The target is the bacterial protein H0X25_07715, a member of the UPF0310 family, and the sequence used here may represent one domain of it.

Target sequence: MRSYWVGVASREHVLAAVSGGFCQLNHGKEAPLKRMQPGDRLVYYSPREAMRGGESVQAFTAIGEILDRAARQGPEVKGFSPFRRDVQYFNAREAPIKPLLPHLSFAHGTASWGQVLRRGTFRIERGDYQLIAQAMQVFGESD

Starting design, a 68-residue minibinder: EPVTVTVDFDGKIITFSDSEIDAFIYNTRKYLKKHGKLTPQIKEAIKAFGLENDDFGFLADLYSDDDQ

Predicted starting complex, target first:
């Protein structure tokens, strides 16, 4: 059974991940990547352009499929070697979250939807994924 | 404005730029797990990087990490 995931990262981190064909989650942790299976779907949400400063984004910024390769570490920087997992990213458009909020079950009926996103990585229902994929103009995912 | 911070982690003096915030987070989490508390210098660095705004779940993650 395929699982569907949301990951939270700045837009600039997402763009680098797309360019590199990988994902990093929860500031480079291994654990969330190990829970993912090949064929799972990942959608990135970006609250802002950068971790420090930058303009508000509040949009889903990338979407793709987890590939059948084990998590691996990126280059060490000052003691930190982030864990990464290979992703095939789909051709997609960014989609603002606000128009989708009334329809997303993980955000339904809560004024504190931002608190859900602070988990950094979380599983979502297929219906939520299909709504996001449709908003991002990804064909074949809403079937 | 670009920010750099220099922080002492158990005698290891490390300087971080704006592009190295994840490395700062990693070292901070590791320090907290080892010592059970943060130094005033580390707390000042958290403020300098703007991490008190928890849009990326840094504060929520800092005390709930059971892995790397």
């Amino acid at each position: 059974m395929r699982s569907y995931w949301v990951g939270v990262a700045s837009r600039e981190h997402v763009l680098a991940a797309v360019s590199g064909g990988f994902c990093q989650l929860n500031h480079g942790k291994e654990a969330p990547l190990k829970r993912m299976q090949p064929g799972d779907r990942l959608v990135y949400y970006s609250p802002r352009e950068a971790m420090r400063g930058g303009e508000s984004v509040q949009a889903f910024t990338a979407i793709g499929e987890i590939l059948d390769r084990a998590a691996r570490q990126g280059p060490e920087v000052k003691g930190f070697s982030p864990f990464r997992r290979d992703v095939q990213y789909f051709n997609a458009r960014e989609a603002p979250i606000k128009p989708l909020l009334p329809h997303l079950s993980f955000a339904h009926g809560t004024a504190s939807w931002g608190q859900v996103l602070r988990r950094g990585t979380f599983r979502i229902e297929r219906g939520d994924y299909q709504l996001i994929a449709q908003a991002m103009q990804v064909f074949g995912e809403s079937d | 404005e670009p920010v750099t911070v220099t922080v002492d982690f158990d005698g290891k003096i490390i300087t971080f730029s704006d592009s190295e915030i994840d490395a700062f987070i990693y070292n901070t989490r590791k320090y907290l797990k080892k010592h059970g508390k943060l130094t005033p210098q580390i707390k000042e660095a958290i403020k300098a990087f703007g991490l008190e705004n928890d849009d990326f779940g840094f504060l929520a993650d800092l005390y709930s990490d059971d892995d790397q």

The site consists mostly of loops, where the target's basic Lys29, Arg48, Arg52 and Lys78 occur alongside His27, Met51 and Phe80, with Arg118 contributed by a helix. The starting binder meets it chiefly through its second strand, its first helix and its loops. The structures and binding effects described here, however plausible, are computed predictions and have not been measured. Each trial alters the binder and is compared with the best design so far.

The first trial, A23K, replaces an alanine in the first helix that rests against the target's Phe80. Predicted affinity falls steeply. The variant cannot be placed on the target with confidence, so its contacts are unknown, but a long, charged lysine probably fits poorly where a methyl group met an aromatic ring.

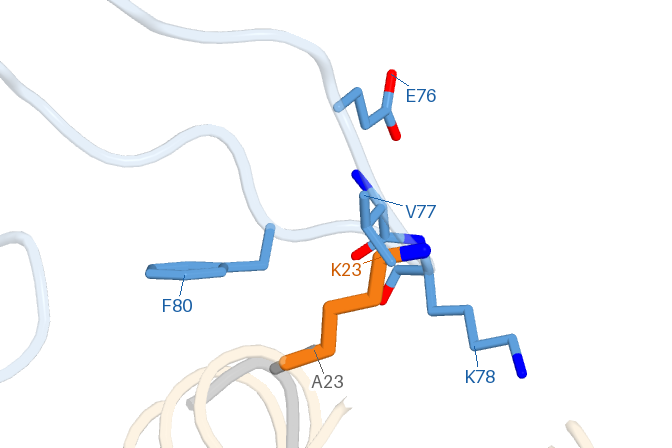
A23K with the target's Glu76, Val77, Lys78 and Phe80; close-ups show the old side chain in gray, the new one in orange and target residues in blue. The close-ups each come from a single predicted structure, whose polar contacts are dashed; the discussion ignores those that don't recur across predictions.

D55I changes a loop aspartate that touches the target's Pro47 and forms a salt bridge with Arg48. The result is a large decrease in predicted affinity. Ile55 finds no lasting contact and the binder shifts, which suggests that the charge pair helps to position this loop.

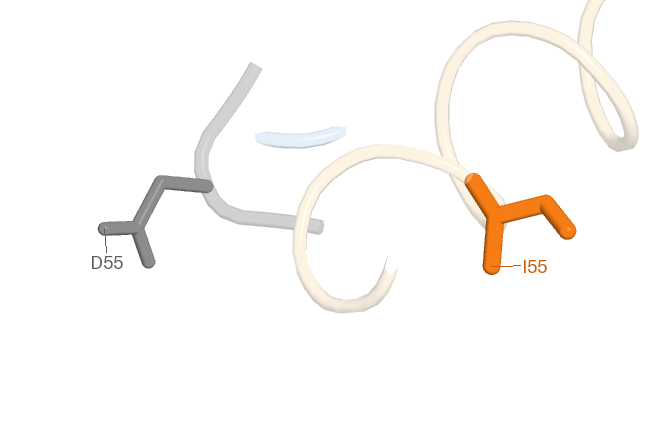
The D55I swap in the binder.

At the binder's C-terminus, Q68Y replaces a glutamine that only grazes the target's Glu30. Predicted affinity rises, and the swap is carried forward. Tyr68 lies against the target's Gly28, Lys29 and Phe80, and the binder's Asp61 gains a backbone hydrogen bond to Lys29. The broad ring probably gives a loosely engaged tail a place to settle.

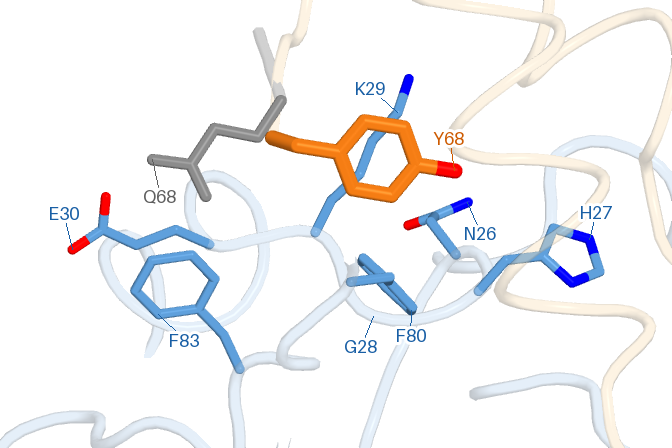
Q68Y with target residues including Gly28, Lys29, Glu30 and Phe80.

The next trial pairs E1Q with N27Y. The binder's Glu1 makes a backbone hydrogen bond to the target's Arg52, and its Asn27 hydrogen-bonds to the backbone of the target's Lys78. Together the swaps increase predicted affinity, and both are kept. The new residues preserve those bonds, while the binder's Asp67 gains a backbone-to-backbone bond with the target's Glu30 and some packing is lost elsewhere. These contacts do not clearly explain the gain, and neither swap can be credited alone.

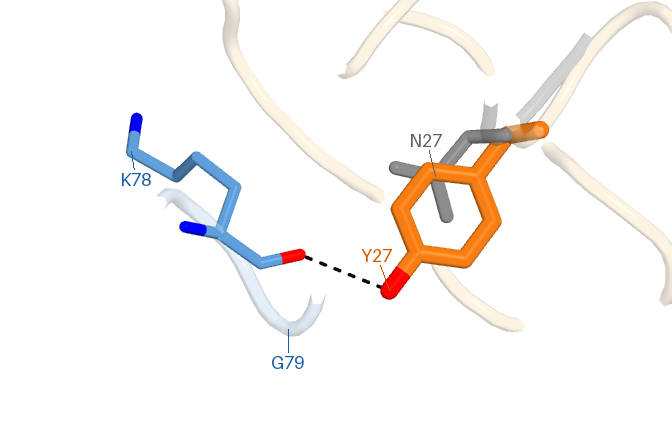
N27Y beside the target's Lys78 and Gly79.

D54Y alters a loop aspartate that leans on the target's Arg118 and makes a backbone hydrogen bond to it. Predicted affinity decreases sharply. Tyr54 bonds instead to the target's His27 in a shifted pose, and the binder's Asp55 loses its salt bridge to Arg48. The bulky ring seems incompatible with the loop's original seating.

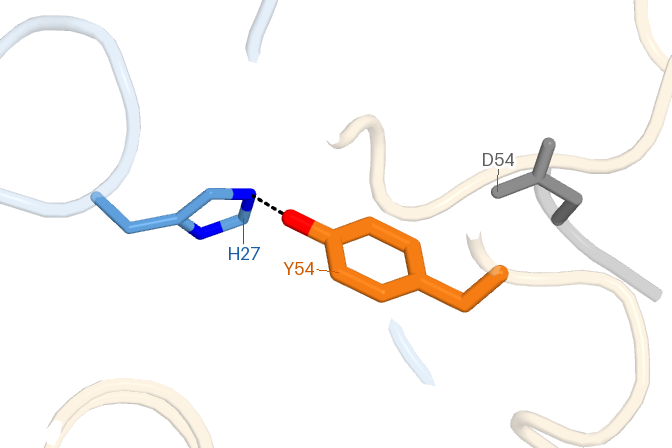
D54Y with the target's His27.

E20K reverses the charge of a glutamate that touches the target's Val77 and forms a salt bridge with Lys78. A steep fall in predicted affinity follows, and no reliable binding arrangement emerges. Repulsion between the two lysines, in place of an attraction, is the likely cause.

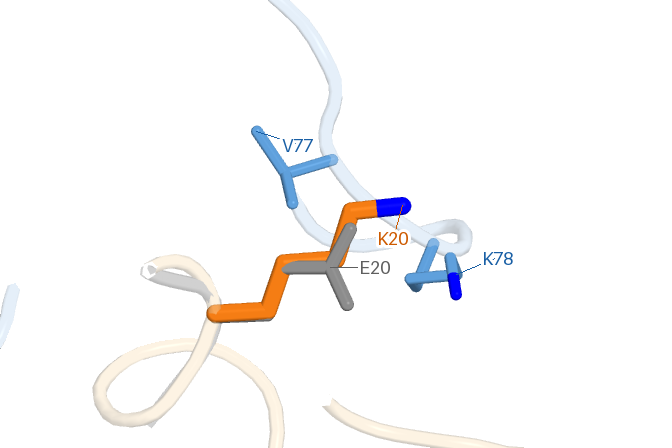
E20K with the target's Val77 and Lys78.

D55E lengthens the acid that meets the target's Pro47 and Arg48 by one methylene group. Predicted affinity is essentially unchanged, and the swap is not retained. Glu55 keeps both the packing and the salt bridge. Set beside the isoleucine result, this suggests that charge matters more here than exact length.

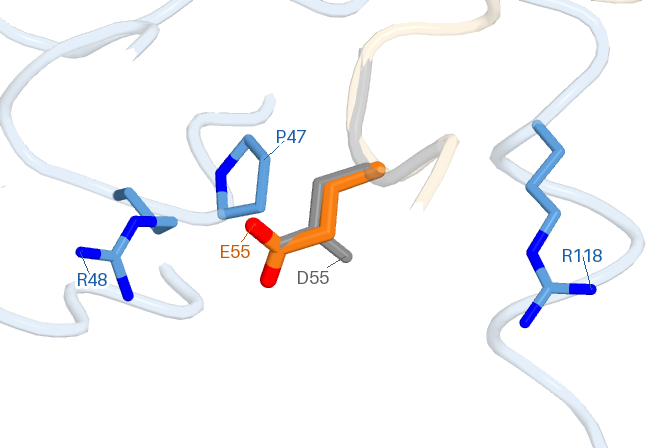
D55E with the target's Pro47, Arg48 and Arg118.

In the second strand, T15D replaces a threonine whose backbone hydrogen-bonds to the target's Lys78. Predicted affinity holds steady, so threonine stays. Asp15 makes the same bond without adding a salt bridge, as might be expected of a contact carried by the main chain.

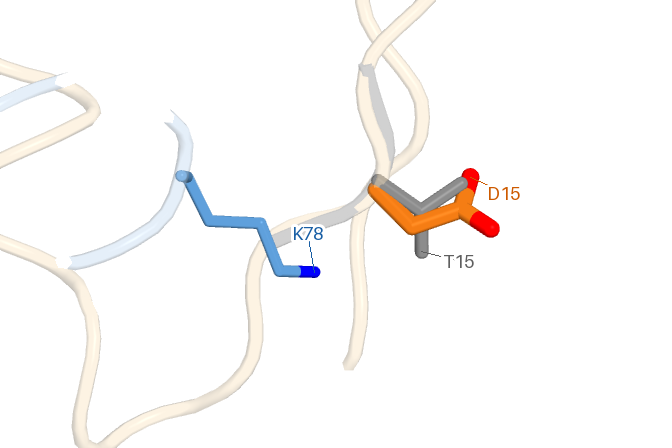
T15D beside the target's Lys78.

D61T lies in the third helix, where the aspartate hydrogen-bonds to the target's Asn26 and His27 and, through its backbone, to Lys29. Predicted affinity increases, making this the best design so far. Thr61 still lies against His27 and Lys29 and keeps the backbone bond, but gives up the other hydrogen bonds. The contacts alone do not explain the gain, although a neutral side chain may be less costly to withdraw from water than a carboxylate.

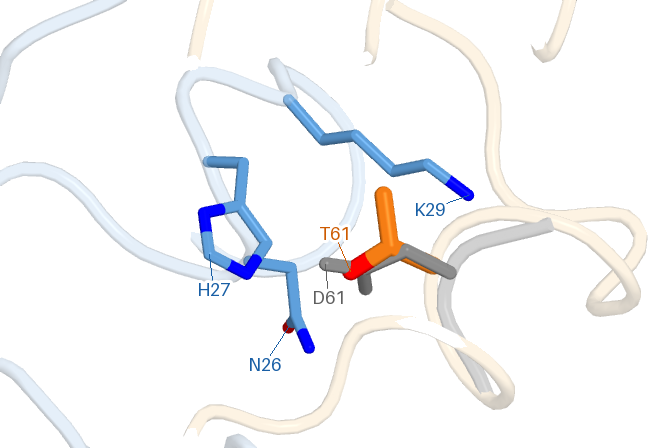
D61T with the target's Asn26, His27 and Lys29.

I14T and F56W are tried together. The binder's Ile14 touches the target's Lys78, while its Phe56 sits among the target's Ala9, Ser10, Pro47, Arg48, Ala50 and Met51, with a backbone hydrogen bond to His27. Predicted affinity falls, and both swaps are dropped. Thr14 scarcely reaches Lys78, whereas Trp56 keeps its pocket contacts and adds a hydrogen bond to the backbone of Met51. The binder's tail gains contacts, but its Thr61 loses the bond to the target's Lys29. Either reduced strand packing or the larger ring could be responsible.

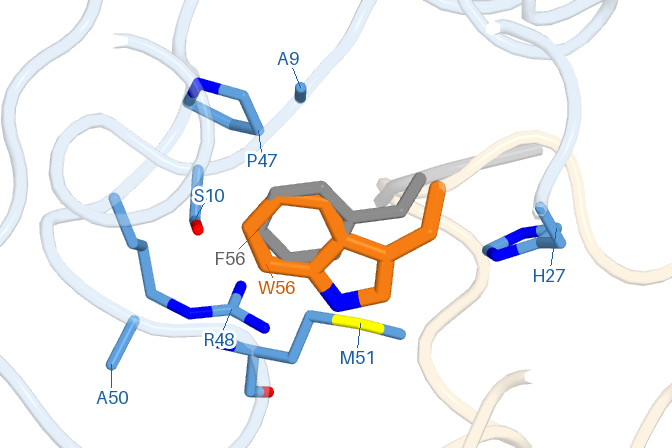
F56W among the target's Ala9, Ser10, His27, Pro47, Arg48, Ala50 and Met51.

D54E extends the aspartate that meets the target's Arg118 while preserving its charge. Predicted affinity decreases greatly. Glu54 only brushes Arg118, the backbone hydrogen bond is gone, and the binder's Asp55 loses a salt bridge to the same arginine. Negative charge alone appears insufficient at position 54.

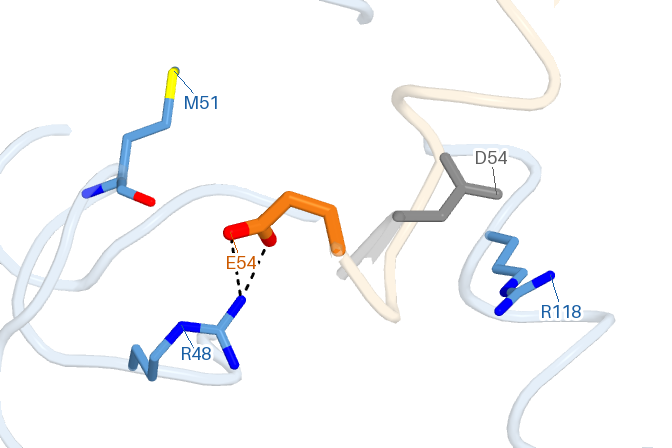
D54E with the target's Arg48, Met51 and Arg118.

D54W puts an indole ring in place of that same Arg118-facing aspartate. Here too, predicted affinity falls a long way. Trp54 has no stable contact with the target, and the binder's Asp67 loses its backbone bonds to the target's Glu30 and Ala31. With the tyrosine and glutamate results, this implies that the loop depends on aspartate's compact geometry.

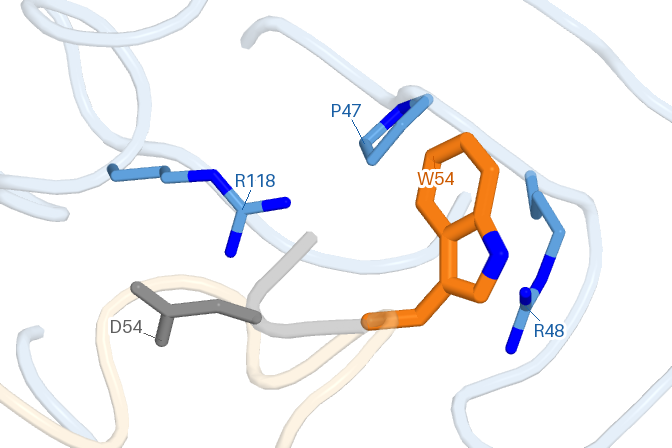
D54W with the target's Pro47, Arg48 and Arg118.

In the first helix, D22M replaces an aspartate that touches and hydrogen-bonds to the target's His27. There is little change in predicted affinity, and aspartate remains. Met22 lies against the target's His27, Phe80 and Pro82, so broader nonpolar contact may roughly repay the lost hydrogen bond.

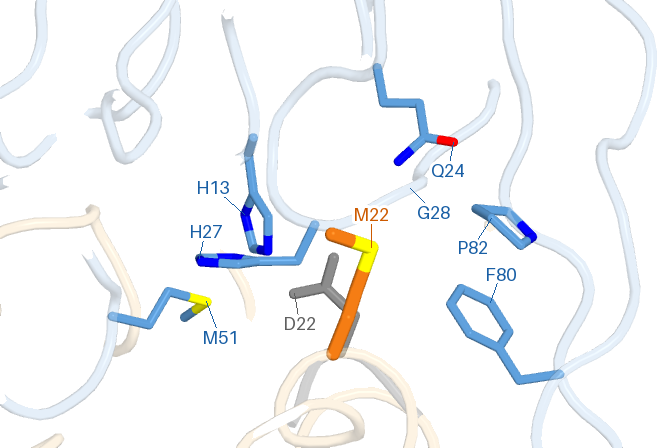
D22M with target residues including His27, Phe80 and Pro82.

L51P changes a loop leucine in only marginal contact with the target's Met51. Predicted affinity falls sharply. Pro51 makes no persistent contact, and the interface rearranges: the binder's Glu52 and Asn53 gain contacts, while its Ile21 leaves the target's Met51. Proline's restricted backbone may distort the approach to binder positions 54 to 56.

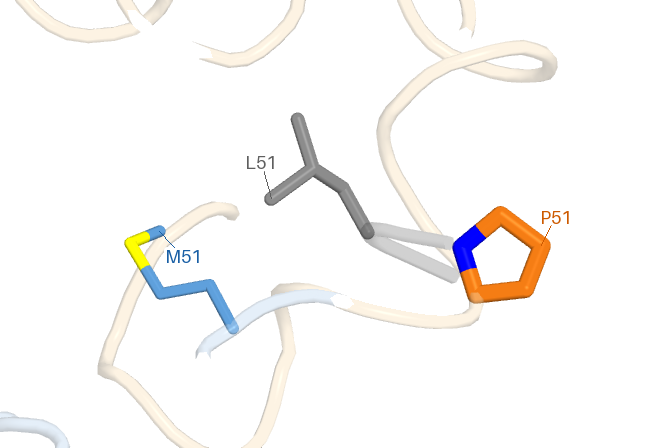
L51P beside the target's Met51.

Another trial combines D22A and N53I. The binder's Asp22 bonds to the target's His27, and its Asn53 lightly touches the target's Arg48 and Arg118. The pair brings a large decrease in predicted affinity. Ala22 rests on the target's His27 and Phe80, Ile53 has no steady partner, and the binder's Asp54 loses its hold on Arg118. A loop disturbed by N53I is a plausible explanation, but neither swap is tested alone.

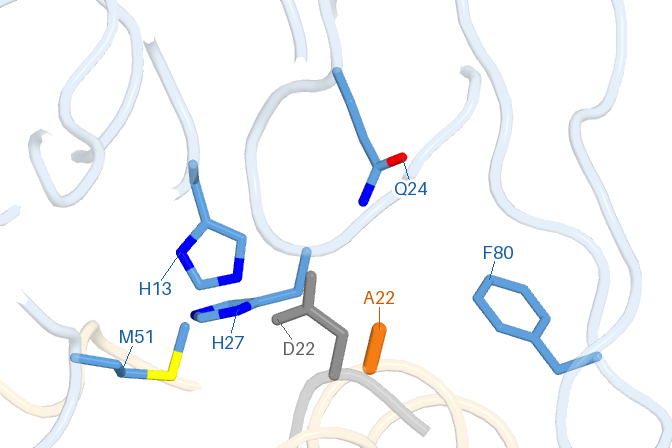
D22A with the target's His13, Gln24, His27, Met51 and Phe80.

F56H places a smaller, more polar ring where phenylalanine fills the pocket around the target's Ala9, Pro47 and Met51. Predicted affinity stays about level, and phenylalanine is kept. His56 retains the backbone bond to the target's His27 and the pocket contacts apart from Ala50, though the binder's Asp55 loses its bridge to Arg118. The pocket appears to accept either ring.

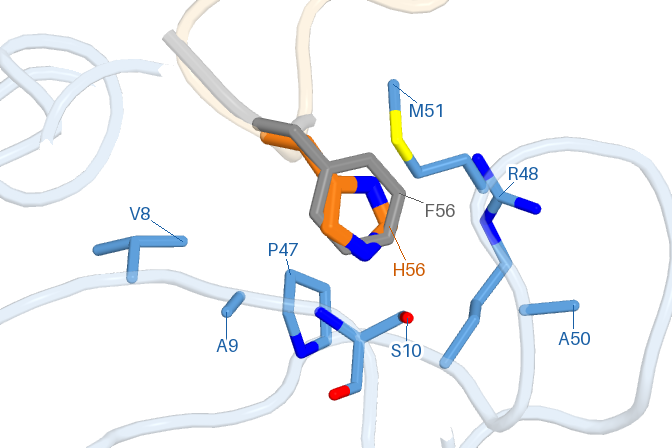
F56H among the target's Val8, Ala9, Ser10, Pro47, Arg48, Ala50 and Met51.

D54E and F56W are then combined, changing both the aspartate at the target's Arg118 and the phenylalanine in the pocket. Predicted affinity decreases steeply. The binder moves, Glu54 hydrogen-bonds to the target's His27, and Trp56 loses stable contact altogether. D54E alone already causes a large fall and may account for this one; tryptophan does not rescue it.

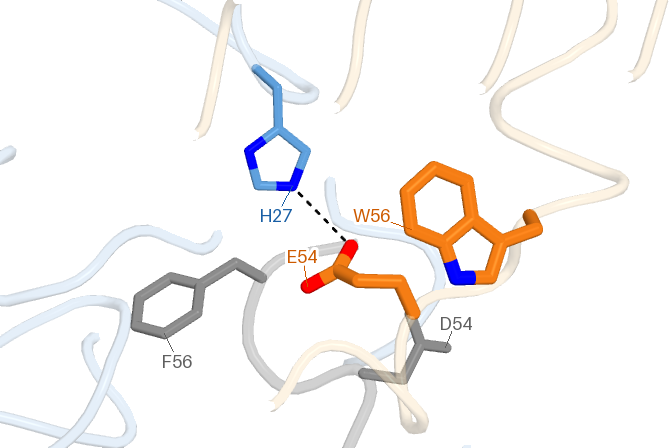
D54E and F56W with the target's His27.

F58I, in the third helix, replaces a phenylalanine that just reaches the target's His27. Predicted affinity hardly moves, and the swap is set aside. Ile58 sits more fully against His27, while the binder's Asp55 again loses its bridge to the target's Arg118. The two changes may offset each other, or both may matter little.

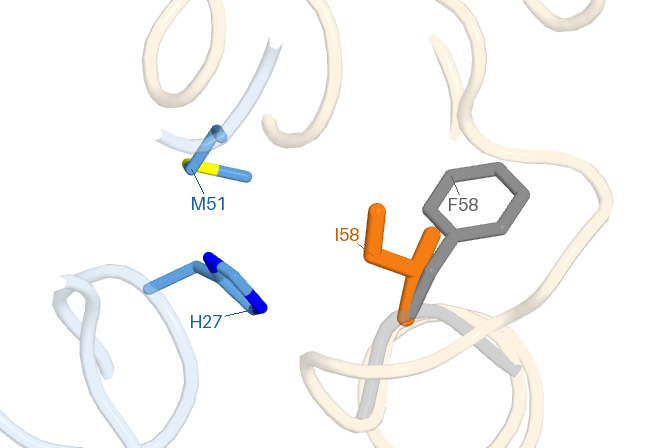
F58I with the target's His27 and Met51.

R29F replaces a first-helix arginine that lies against the target's Lys29, close to its like charge. Predicted affinity falls far below that of the best design so far. With no dependable placement of the variant, contacts cannot explain the loss. The arginine may support the binder's own structure in a way that outweighs any repulsion.

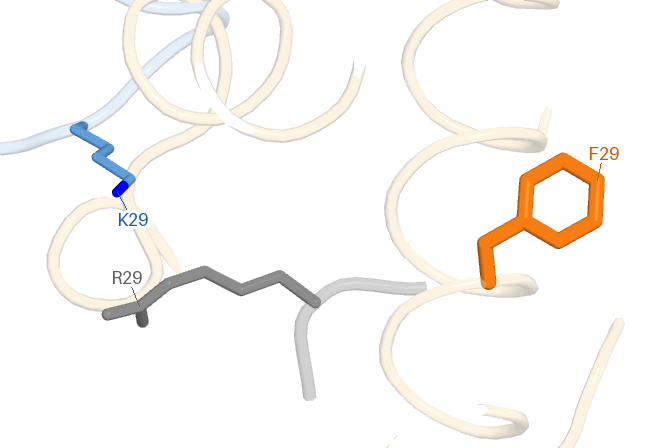
R29F beside the target's Lys29.

The best design overall carries E1Q, N27Y, D61T and Q68Y. Its predicted affinity is much higher than that of the starting design, and its interface is modelled with confidence.

Final sequence: QPVTVTVDFDGKIITFSDSEIDAFIYYTRKYLKKHGKLTPQIKEAIKAFGLENDDFGFLATLYSDDDY

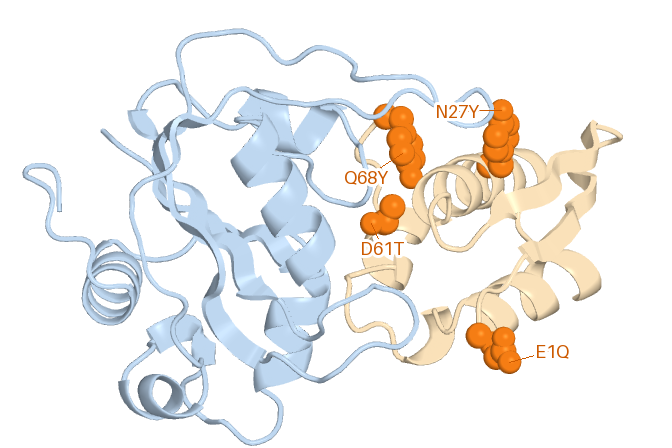
The final complex, with the target in pale blue, the binder in pale orange and the side chains that differ from the start as orange spheres.

Against this target, the predictions favor a binder that meets the basic side chains with well-placed acids. Binder position 54 calls for aspartate at the target's Arg118, whereas position 55 accepts aspartate or glutamate to pair with Arg48; its additional bridge to Arg118 appears dispensable. The binder's Glu20 pairs with the target's Lys78, and its Asp18, which is not varied, pairs with Arg52.

Packing supplies much of the rest. The predictions favor phenylalanine or histidine at binder position 56, a small residue such as alanine at 23 against the target's Phe80, threonine at 61 against His27 and Lys29, and tyrosine at 68 across Gly28, Lys29 and Phe80. The binder's Gln1 and Tyr27 are supported only as a pair, and positions 15, 22 and 58 each tolerate the single swap tried there. The predictions disfavor lysine at 20 or 23, larger residues at 54, isoleucine in place of the acid at 55, proline at 51 and phenylalanine at 29. The last two show that a residue with a faint or seemingly unfavorable contact is not necessarily free to change.